Reading substitutions in an antibody against a DUF6883 protein

The target is a bacterial DUF6883 domain-containing protein. Its site spans helices, loops and strands, and is rich in arginine, lysine and histidine.

Target sequence: MRLPNAERALVDLDKLRDYCLNPAHPRGRHKAQVFASALGITAREAAWLRTAFLHAARAGDATPGAADAHGRRYHLDTSIIRPKGSALVRTTWIVRTGEDFPRLSSCYVL

Starting antibody Fv: VH: QVQLVQSGAEVKKPGASVKVSCKGSGYTFTSPPIHWVRQAPGQRLEWIGEILLLVRKTKYNQKFKGRVTLTVDISASTAYMELSSLRSEDTAVYYCAREYFDEDEVNYFDIWGQGTLVTVSS VL: DVVMTQSPLSLPVTPGEPASISCRSSQSLLFDGIDDDLNWYLQKPGQSPQLLIYGASKRASGVPDRFSGSGSGTDFTLKISRVEAEDVGVYYCMQWYLYPLTFGQGTKVEIK

Predicted starting complex, target first:
Amino acid sequence: MRLPNAERALVDLDKLRDYCLNPAHPRGRHKAQVFASALGITAREAAWLRTAFLHAARAGDATPGAADAHGRRYHLDTSIIRPKGSALVRTTWIVRTGEDFPRLSSCYVL
Amino acid sequence: QVQLVQSGAEVKKPGASVKVSCKGSGYTFTSPPIHWVRQAPGQRLEWIGEILLLVRKTKYNQKFKGRVTLTVDISASTAYMELSSLRSEDTAVYYCAREYFDEDEVNYFDIWGQGTLVTVSS
Amino acid sequence: DVVMTQSPLSLPVTPGEPASISCRSSQSLLFDGIDDDLNWYLQKPGQSPQLLIYGASKRASGVPDRFSGSGSGTDFTLKISRVEAEDVGVYYCMQWYLYPLTFGQGTKVEIK
């Protein structure tokens, strides 16, 4: 299915730089390690990755996940192709309670 | 079956060192980080540190800085914790634990070793 | 360091009765407005810890549905709807929000 209101999807560049691609982050450091080793993607590529995720959000198929007090969650897998290699990347999204558009919550190489 | 199997109990004198091993089986011992946690008798669990296996990057609890070293032998699927300059208050059960995360992005320890009792007798 | 405080520290229960354990952190564990980095572990007598609840409220695979977690931010609760003999042990909350990773003092649940 489509991500709800995918044309208004939000990908916070600082979340990519400071969490998903940050090798010092307690939550995200192993995700950052895999991005670097499999795809050659580090924080320097965050803007490129944001553009790729926005495109995937509009074009791809999302799978509904859990709903809780914070909102309804989705994931969407997209192929990322880089000179170092290619991999399937899972993006996770939330439509927060009281909002009607998806925000990227995380991403990691599968 | 996925498991972590630790080396056997150790008895040490104050000032000595101990090296505890943690062997993973039933999965590829590369991506998930390994953590070490200890529990002194009647005390809470205490995080010692972690090692990211492929890059061998470590992070230590400051309480153990300078006395603990975490290493890994990928080809043997084995992580190691070495604790030096042992004191009687280091008497504890030492656990290794595997980090995991799910689609909801929360990290947790999904598999624990059986524990290794280290006794430091004065 | 994030200080994790559990209450009660000792909880004698009668089988079939409910039990409730509180965990408070010295700061919010809510990451990015959506995920609490709070886990619950059970250490049965003579055993290694085992995961019960992750993300404050999510039950780990194989954990009976009599276990539930709730709360967000700084205040969290683990509930056992009907305590069974196999539920005895020490329950720990644990935070993964900041280094160093820290555990609560533990709550010893025992049959009275």

All structures and outcomes here come from computation, not from an assay. Numbering is sequential along each chain. Antibody residues are labelled heavy or light, and all others belong to the target. Each mutant is compared with the reference, the best design so far, which is initially the starting antibody.

The first mutant combines heavy p.Glu50Thr, heavy p.Val106Asp and light p.Ile34Tyr. Originally, heavy Glu50 forms a salt bridge with Arg29, heavy Val106 grazes Arg27, and light Ile34 rests against Ile94 and Ser105 while its backbone hydrogen-bonds to Arg73. The set is expected to lower affinity greatly. No reliable complex emerges, so the cause is unclear.

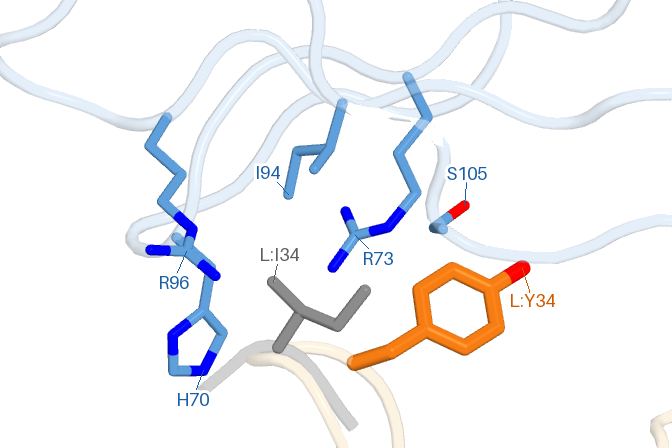
Light p.Ile34Tyr near target Arg73, Ile94 and Ser105, with the old side chain gray, the new one orange and target residues blue. In every panel, a dashed line is a polar contact in that particular model; the discussion ignores those that don't recur across predictions.

Light p.Leu30Phe and p.Asp36Arg change two neighbours of His70, while light p.Phe31Leu replaces a ring lying against Tyr19, His25 and Arg27. For this trio, predicted binding is far lower. The new contacts are uncertain, although swapping an acid for arginine near a basic surface may cause repulsion.

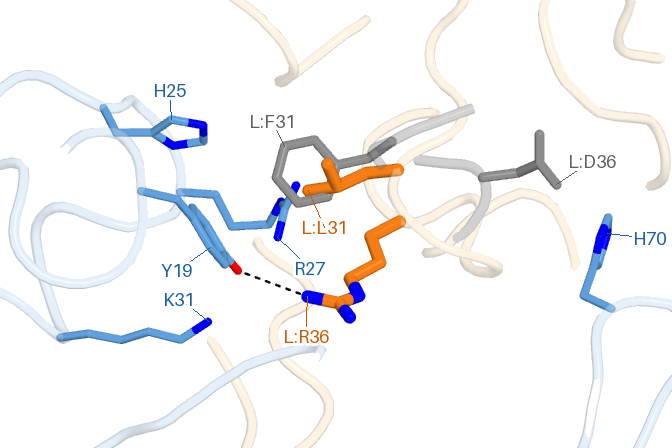
Light p.Phe31Leu and p.Asp36Arg with target Tyr19, His25, Arg27 and His70.

Heavy p.Glu50Tyr and p.Glu103Trp replace the acids paired with Arg29 and Arg90, and light p.Ile34Ser shortens the side chain on Ile94. Together they are neutral for modelled affinity. Heavy Tyr50 lies against Arg29, heavy Trp103 meets His30, Lys31 and Tyr108, and light Ser34 makes only faint contact. Aromatic packing may offset the lost salt bridges.

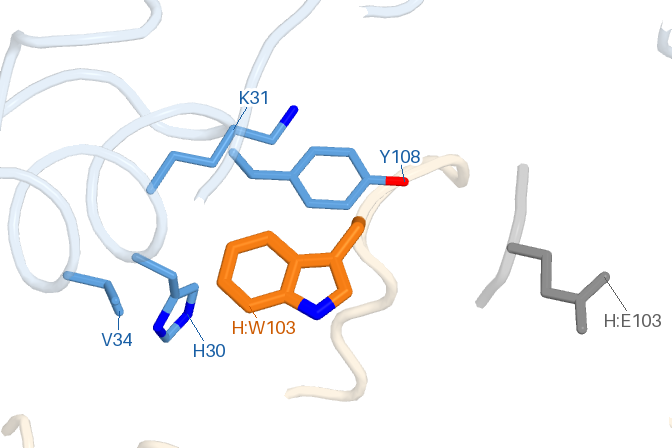
Heavy p.Glu103Trp with target His30, Lys31 and Tyr108, the old binder overlaid on the new pose.

Heavy p.Val106Pro alters a CDR-H3 residue that only brushes Arg27. It is expected to raise affinity greatly, and this mutant becomes the reference. The proline also just brushes Arg27, but heavy Glu103 gains a backbone hydrogen bond to Lys31 and takes over packing against Lys31 and Tyr108 from heavy Phe101. Proline restricts backbone rotation, so it probably acts by shaping the loop.

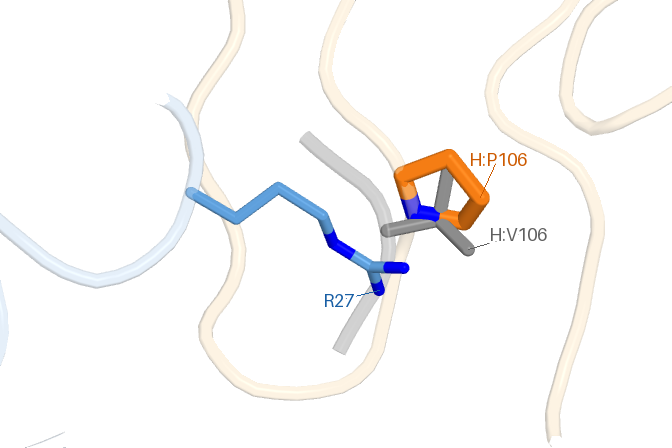
Heavy p.Val106Pro beside target Arg27.

Heavy p.Phe101Tyr adds a hydroxyl to the ring touching His30. Predicted binding is steady. The ring keeps that contact, and the hydroxyl apparently finds no partner.

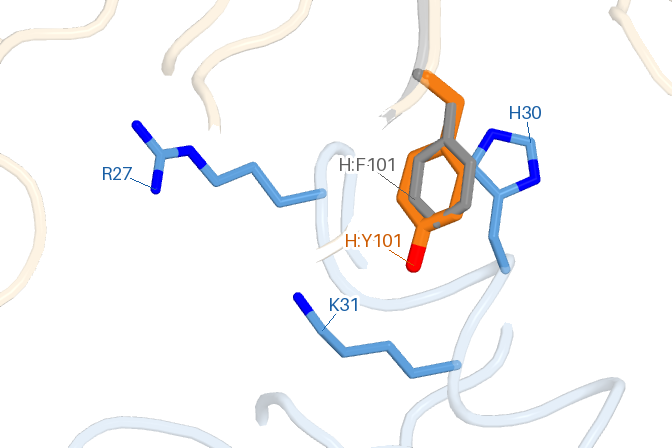
Heavy p.Phe101Tyr with target Arg27, His30 and Lys31.

Light p.Gly33Asp adds an acid where CDR-L1 skims His70, Ile94 and Arg96. The substitution is neutral for computed affinity. Light Asp33 forms a salt bridge with Arg96, but light Asp32 loses its backbone hydrogen bond to that arginine, so gain and loss may cancel.

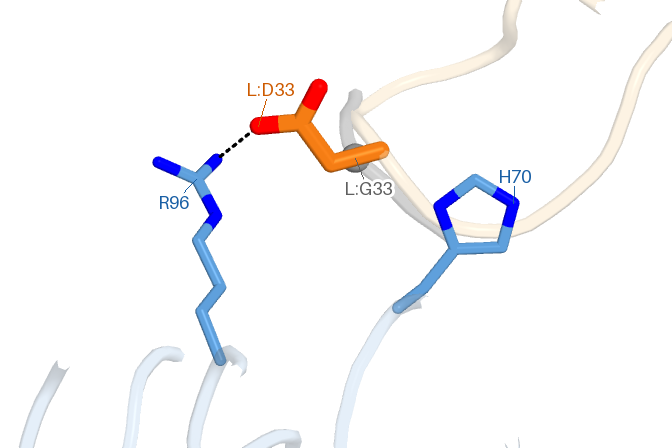
Light p.Gly33Asp with target His70 and Arg96.

Heavy p.Glu50Gln, heavy p.Lys57Ile and light p.Tyr99Ala come together. In the reference, heavy Glu50 pairs with Arg29, heavy Lys57 hydrogen-bonds to the Pro23 backbone, and light Tyr99 covers Pro26 and hydrogen-bonds to Arg29. The combination is expected to lower affinity sharply. The antibody cannot be placed with confidence, perhaps because several holds on one target segment vanish at once.

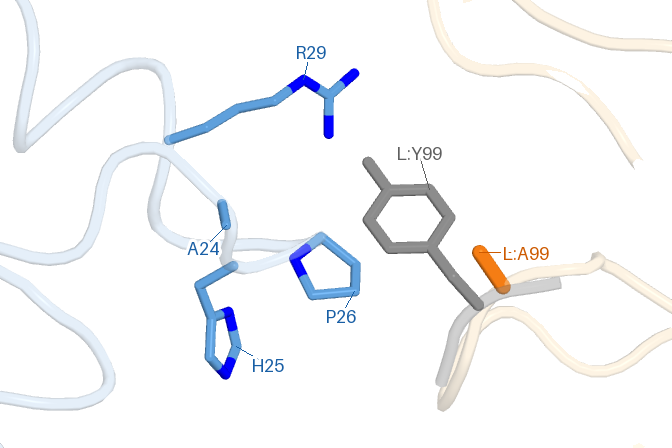
Light p.Tyr99Ala with target Pro26 and Arg29.

Light p.Gly33Tyr, p.Ile34Glu and p.Tyr99Met replace, respectively, a loose neighbour of Arg96, a partner of Arg73 and Ser105, and the ring on Pro26. Modelled binding holds steady. Light Tyr33 leans on Arg96, light Glu34 makes a backbone hydrogen bond to His70, and light Met99 contacts Pro26 and Arg29. Methionine's nonpolar bulk seems able to stand in for the ring.

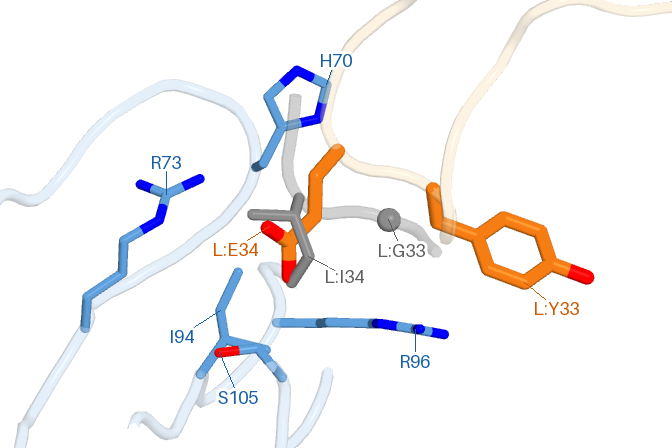
Light p.Ile34Glu and p.Gly33Tyr with target His70, Arg73 and Arg96.

Heavy p.Leu52Val and p.Glu105Asn alter marginal contacts with Arg29 and Arg27, while light p.Phe31Asn removes the ring against Tyr19, His25 and Arg27. The substitutions are neutral for predicted affinity. All three new residues touch only lightly, but light Trp96 gains packing against Pro26, which may compensate.

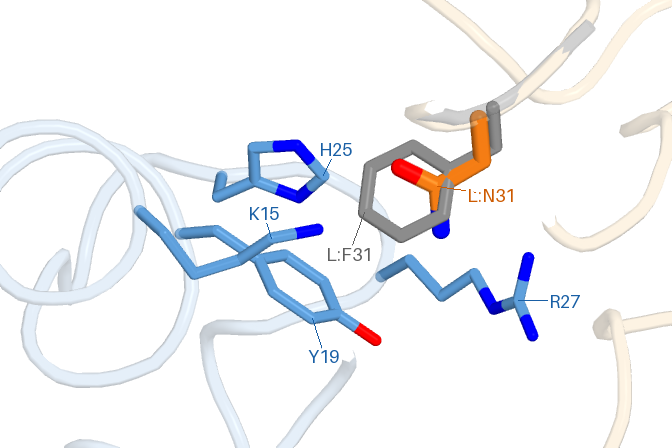
Light p.Phe31Asn with target Lys15, Tyr19, His25 and Arg27.

Heavy p.Pro33Ser, light p.Asp37Glu and light p.Tyr97Ile change residues that respectively rest on His30, pair with Arg27 and graze Pro26. They are expected to leave affinity intact. The longer acid keeps the salt bridge, and heavy Pro32 now meets His30, plausibly covering for its neighbour.

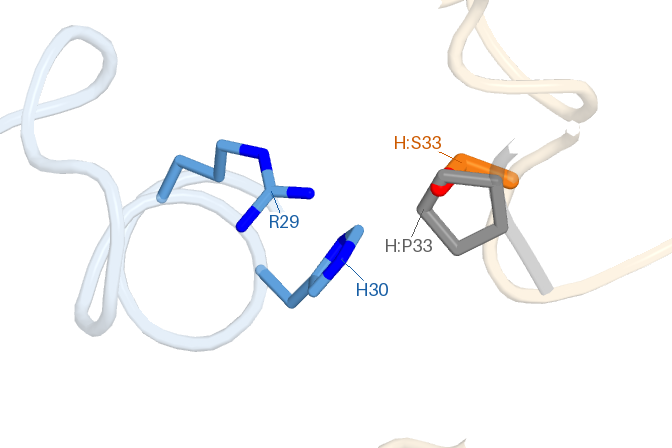
Heavy p.Pro33Ser with target Arg29 and His30.

Heavy p.Asp104Val replaces a hydrogen-bond partner of Tyr108, alongside light p.Phe31Ser at the ring on Tyr19 and light p.Gly33Thr near Arg96. Predicted binding is lower. Heavy Val104 touches Tyr108 without bonding, light Ser31 only skims Arg27, and light Thr33 reaches Tyr19 and Arg73. Since an earlier mutant tolerates losing that ring, the missing hydrogen bond is a suspect, though it is not isolated.

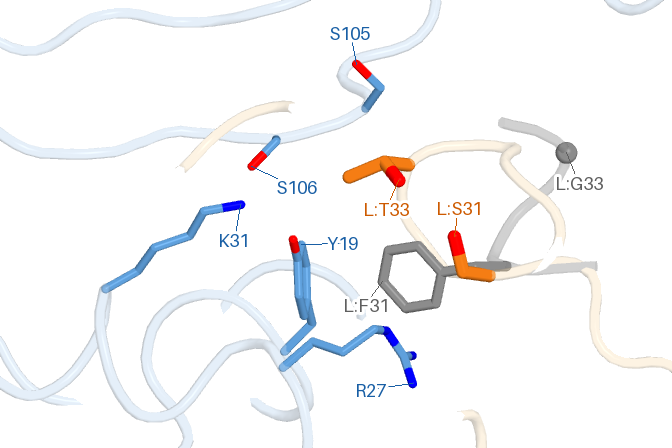
Light p.Gly33Thr and p.Phe31Ser with target Tyr19 and Arg27, the old binder overlaid on the new pose.

Heavy p.Glu50Trp, p.Lys57Met and p.Asp104Ala replace the polar partners of Arg29, Pro23 and Tyr108. The substitutions strongly reduce computed affinity. There is no dependable structure to inspect, but these largely nonpolar side chains are unlikely to reproduce the original bonds.

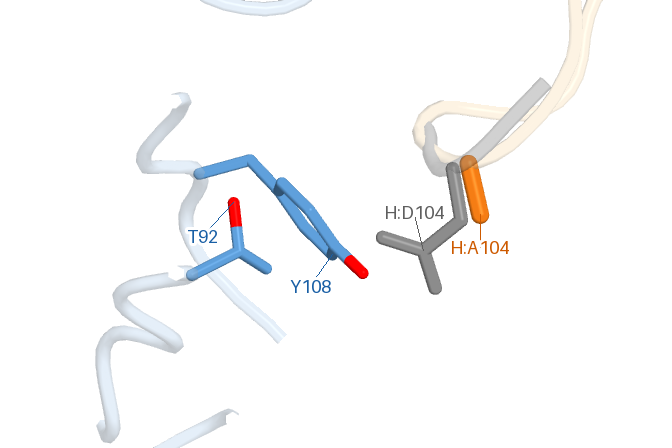
Heavy p.Asp104Ala with target Thr92 and Tyr108.

Heavy p.Phe101Tyr and p.Glu103Pro change the residues on His30 and on Lys31 and Tyr108, joined by light p.Gly33Glu near Arg96. The set is expected to raise affinity, and this mutant becomes the reference. Heavy Tyr101 stays on His30, and heavy Pro103 retains Tyr108 and the backbone bond to Lys31. Light Glu33 gains a salt bridge to Arg96 and a backbone bond to His70, while its neighbours lose some contacts. Loop stiffening and charge pairing may both help, but no single substitution can take the credit.

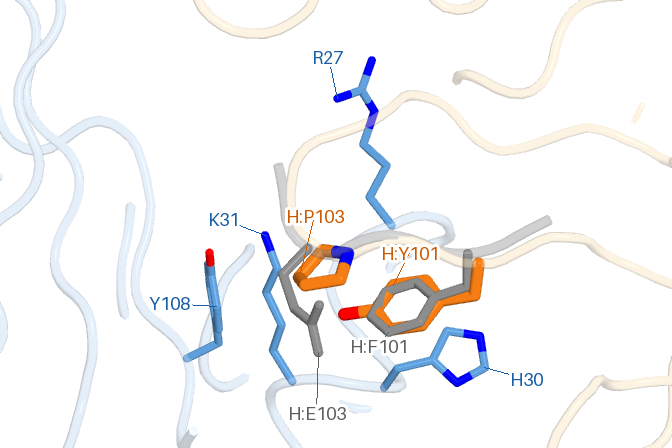
Heavy p.Glu103Pro and p.Phe101Tyr with target His30, Lys31 and Tyr108.

Heavy p.Pro33Tyr, light p.Glu33His and light p.Ile34Gln replace a contact with His30, the acid paired with Arg96 and a loose neighbour of His70. Predicted binding is steady. Heavy Tyr33 meets Arg29, light His33 lies against Arg96, and the light Gln34 backbone bonds to His70. These contacts may balance the lost salt bridge.

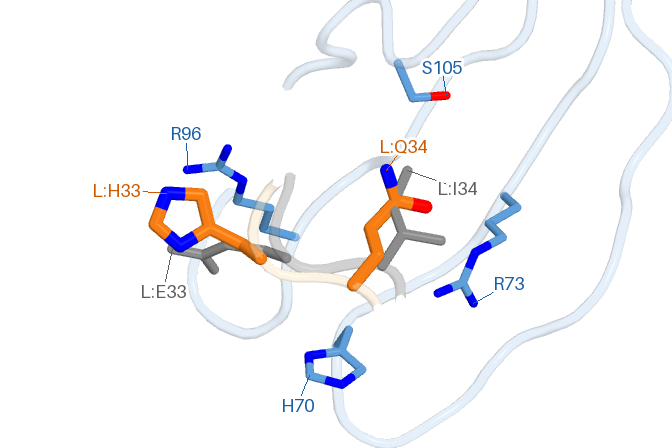
Light p.Glu33His and p.Ile34Gln with target His70, Arg73 and Arg96.

Light p.Glu33Asp shortens the acid that engages Arg96 and His70. The substitution is neutral for modelled affinity. Both the salt bridge and the backbone bond persist, suggesting that either length reaches.

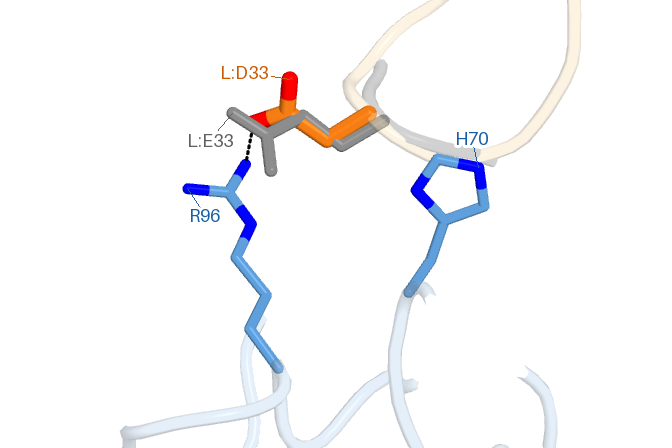
Light p.Glu33Asp with target His70 and Arg96.

The best design carries heavy p.Phe101Tyr, p.Glu103Pro and p.Val106Pro with light p.Gly33Glu. Its interface is confidently modelled, and it is predicted to bind far better than the start.

Final sequence: VH: QVQLVQSGAEVKKPGASVKVSCKGSGYTFTSPPIHWVRQAPGQRLEWIGEILLLVRKTKYNQKFKGRVTLTVDISASTAYMELSSLRSEDTAVYYCAREYYDPDEPNYFDIWGQGTLVTVSS VL: DVVMTQSPLSLPVTPGEPASISCRSSQSLLFDEIDDDLNWYLQKPGQSPQLLIYGASKRASGVPDRFSGSGSGTDFTLKISRVEAEDVGVYYCMQWYLYPLTFGQGTKVEIK

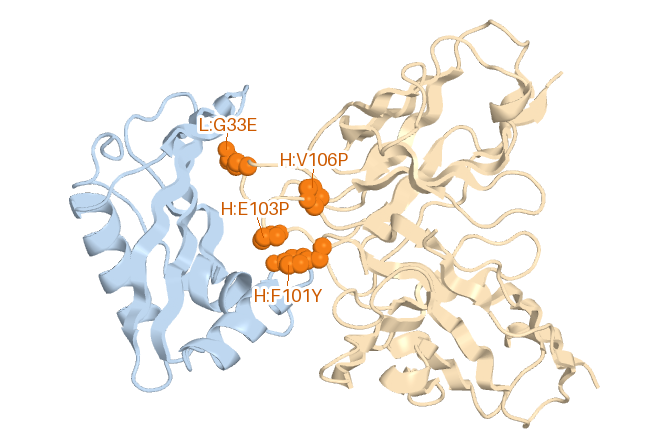
The final complex, with the target pale blue, the binder pale orange and side chains that differ from the start as orange spheres.

The predictions favor acids facing this target's basic residues: heavy Glu50 and Glu99 at Arg29, light Asp35 and Asp37 at Arg27, and light Asp32 and Glu33 around Lys15 and Arg96. They also favor proline at heavy 106, the only gain traced to one substitution, and accommodate another at heavy 103. Packing comes from a ring at heavy 101 against His30 and a bulky residue at light 99 against Pro26, while light 33 accepts varied side chains.

The predictions disfavor stripping several polar contacts together, particularly sets that include heavy Lys57 or heavy Asp104, the hydrogen-bond partners of Pro23 and Tyr108. Replacing heavy Glu50 or light Phe31 is tolerated in one combination each but otherwise accompanies predicted losses, so both are safer kept.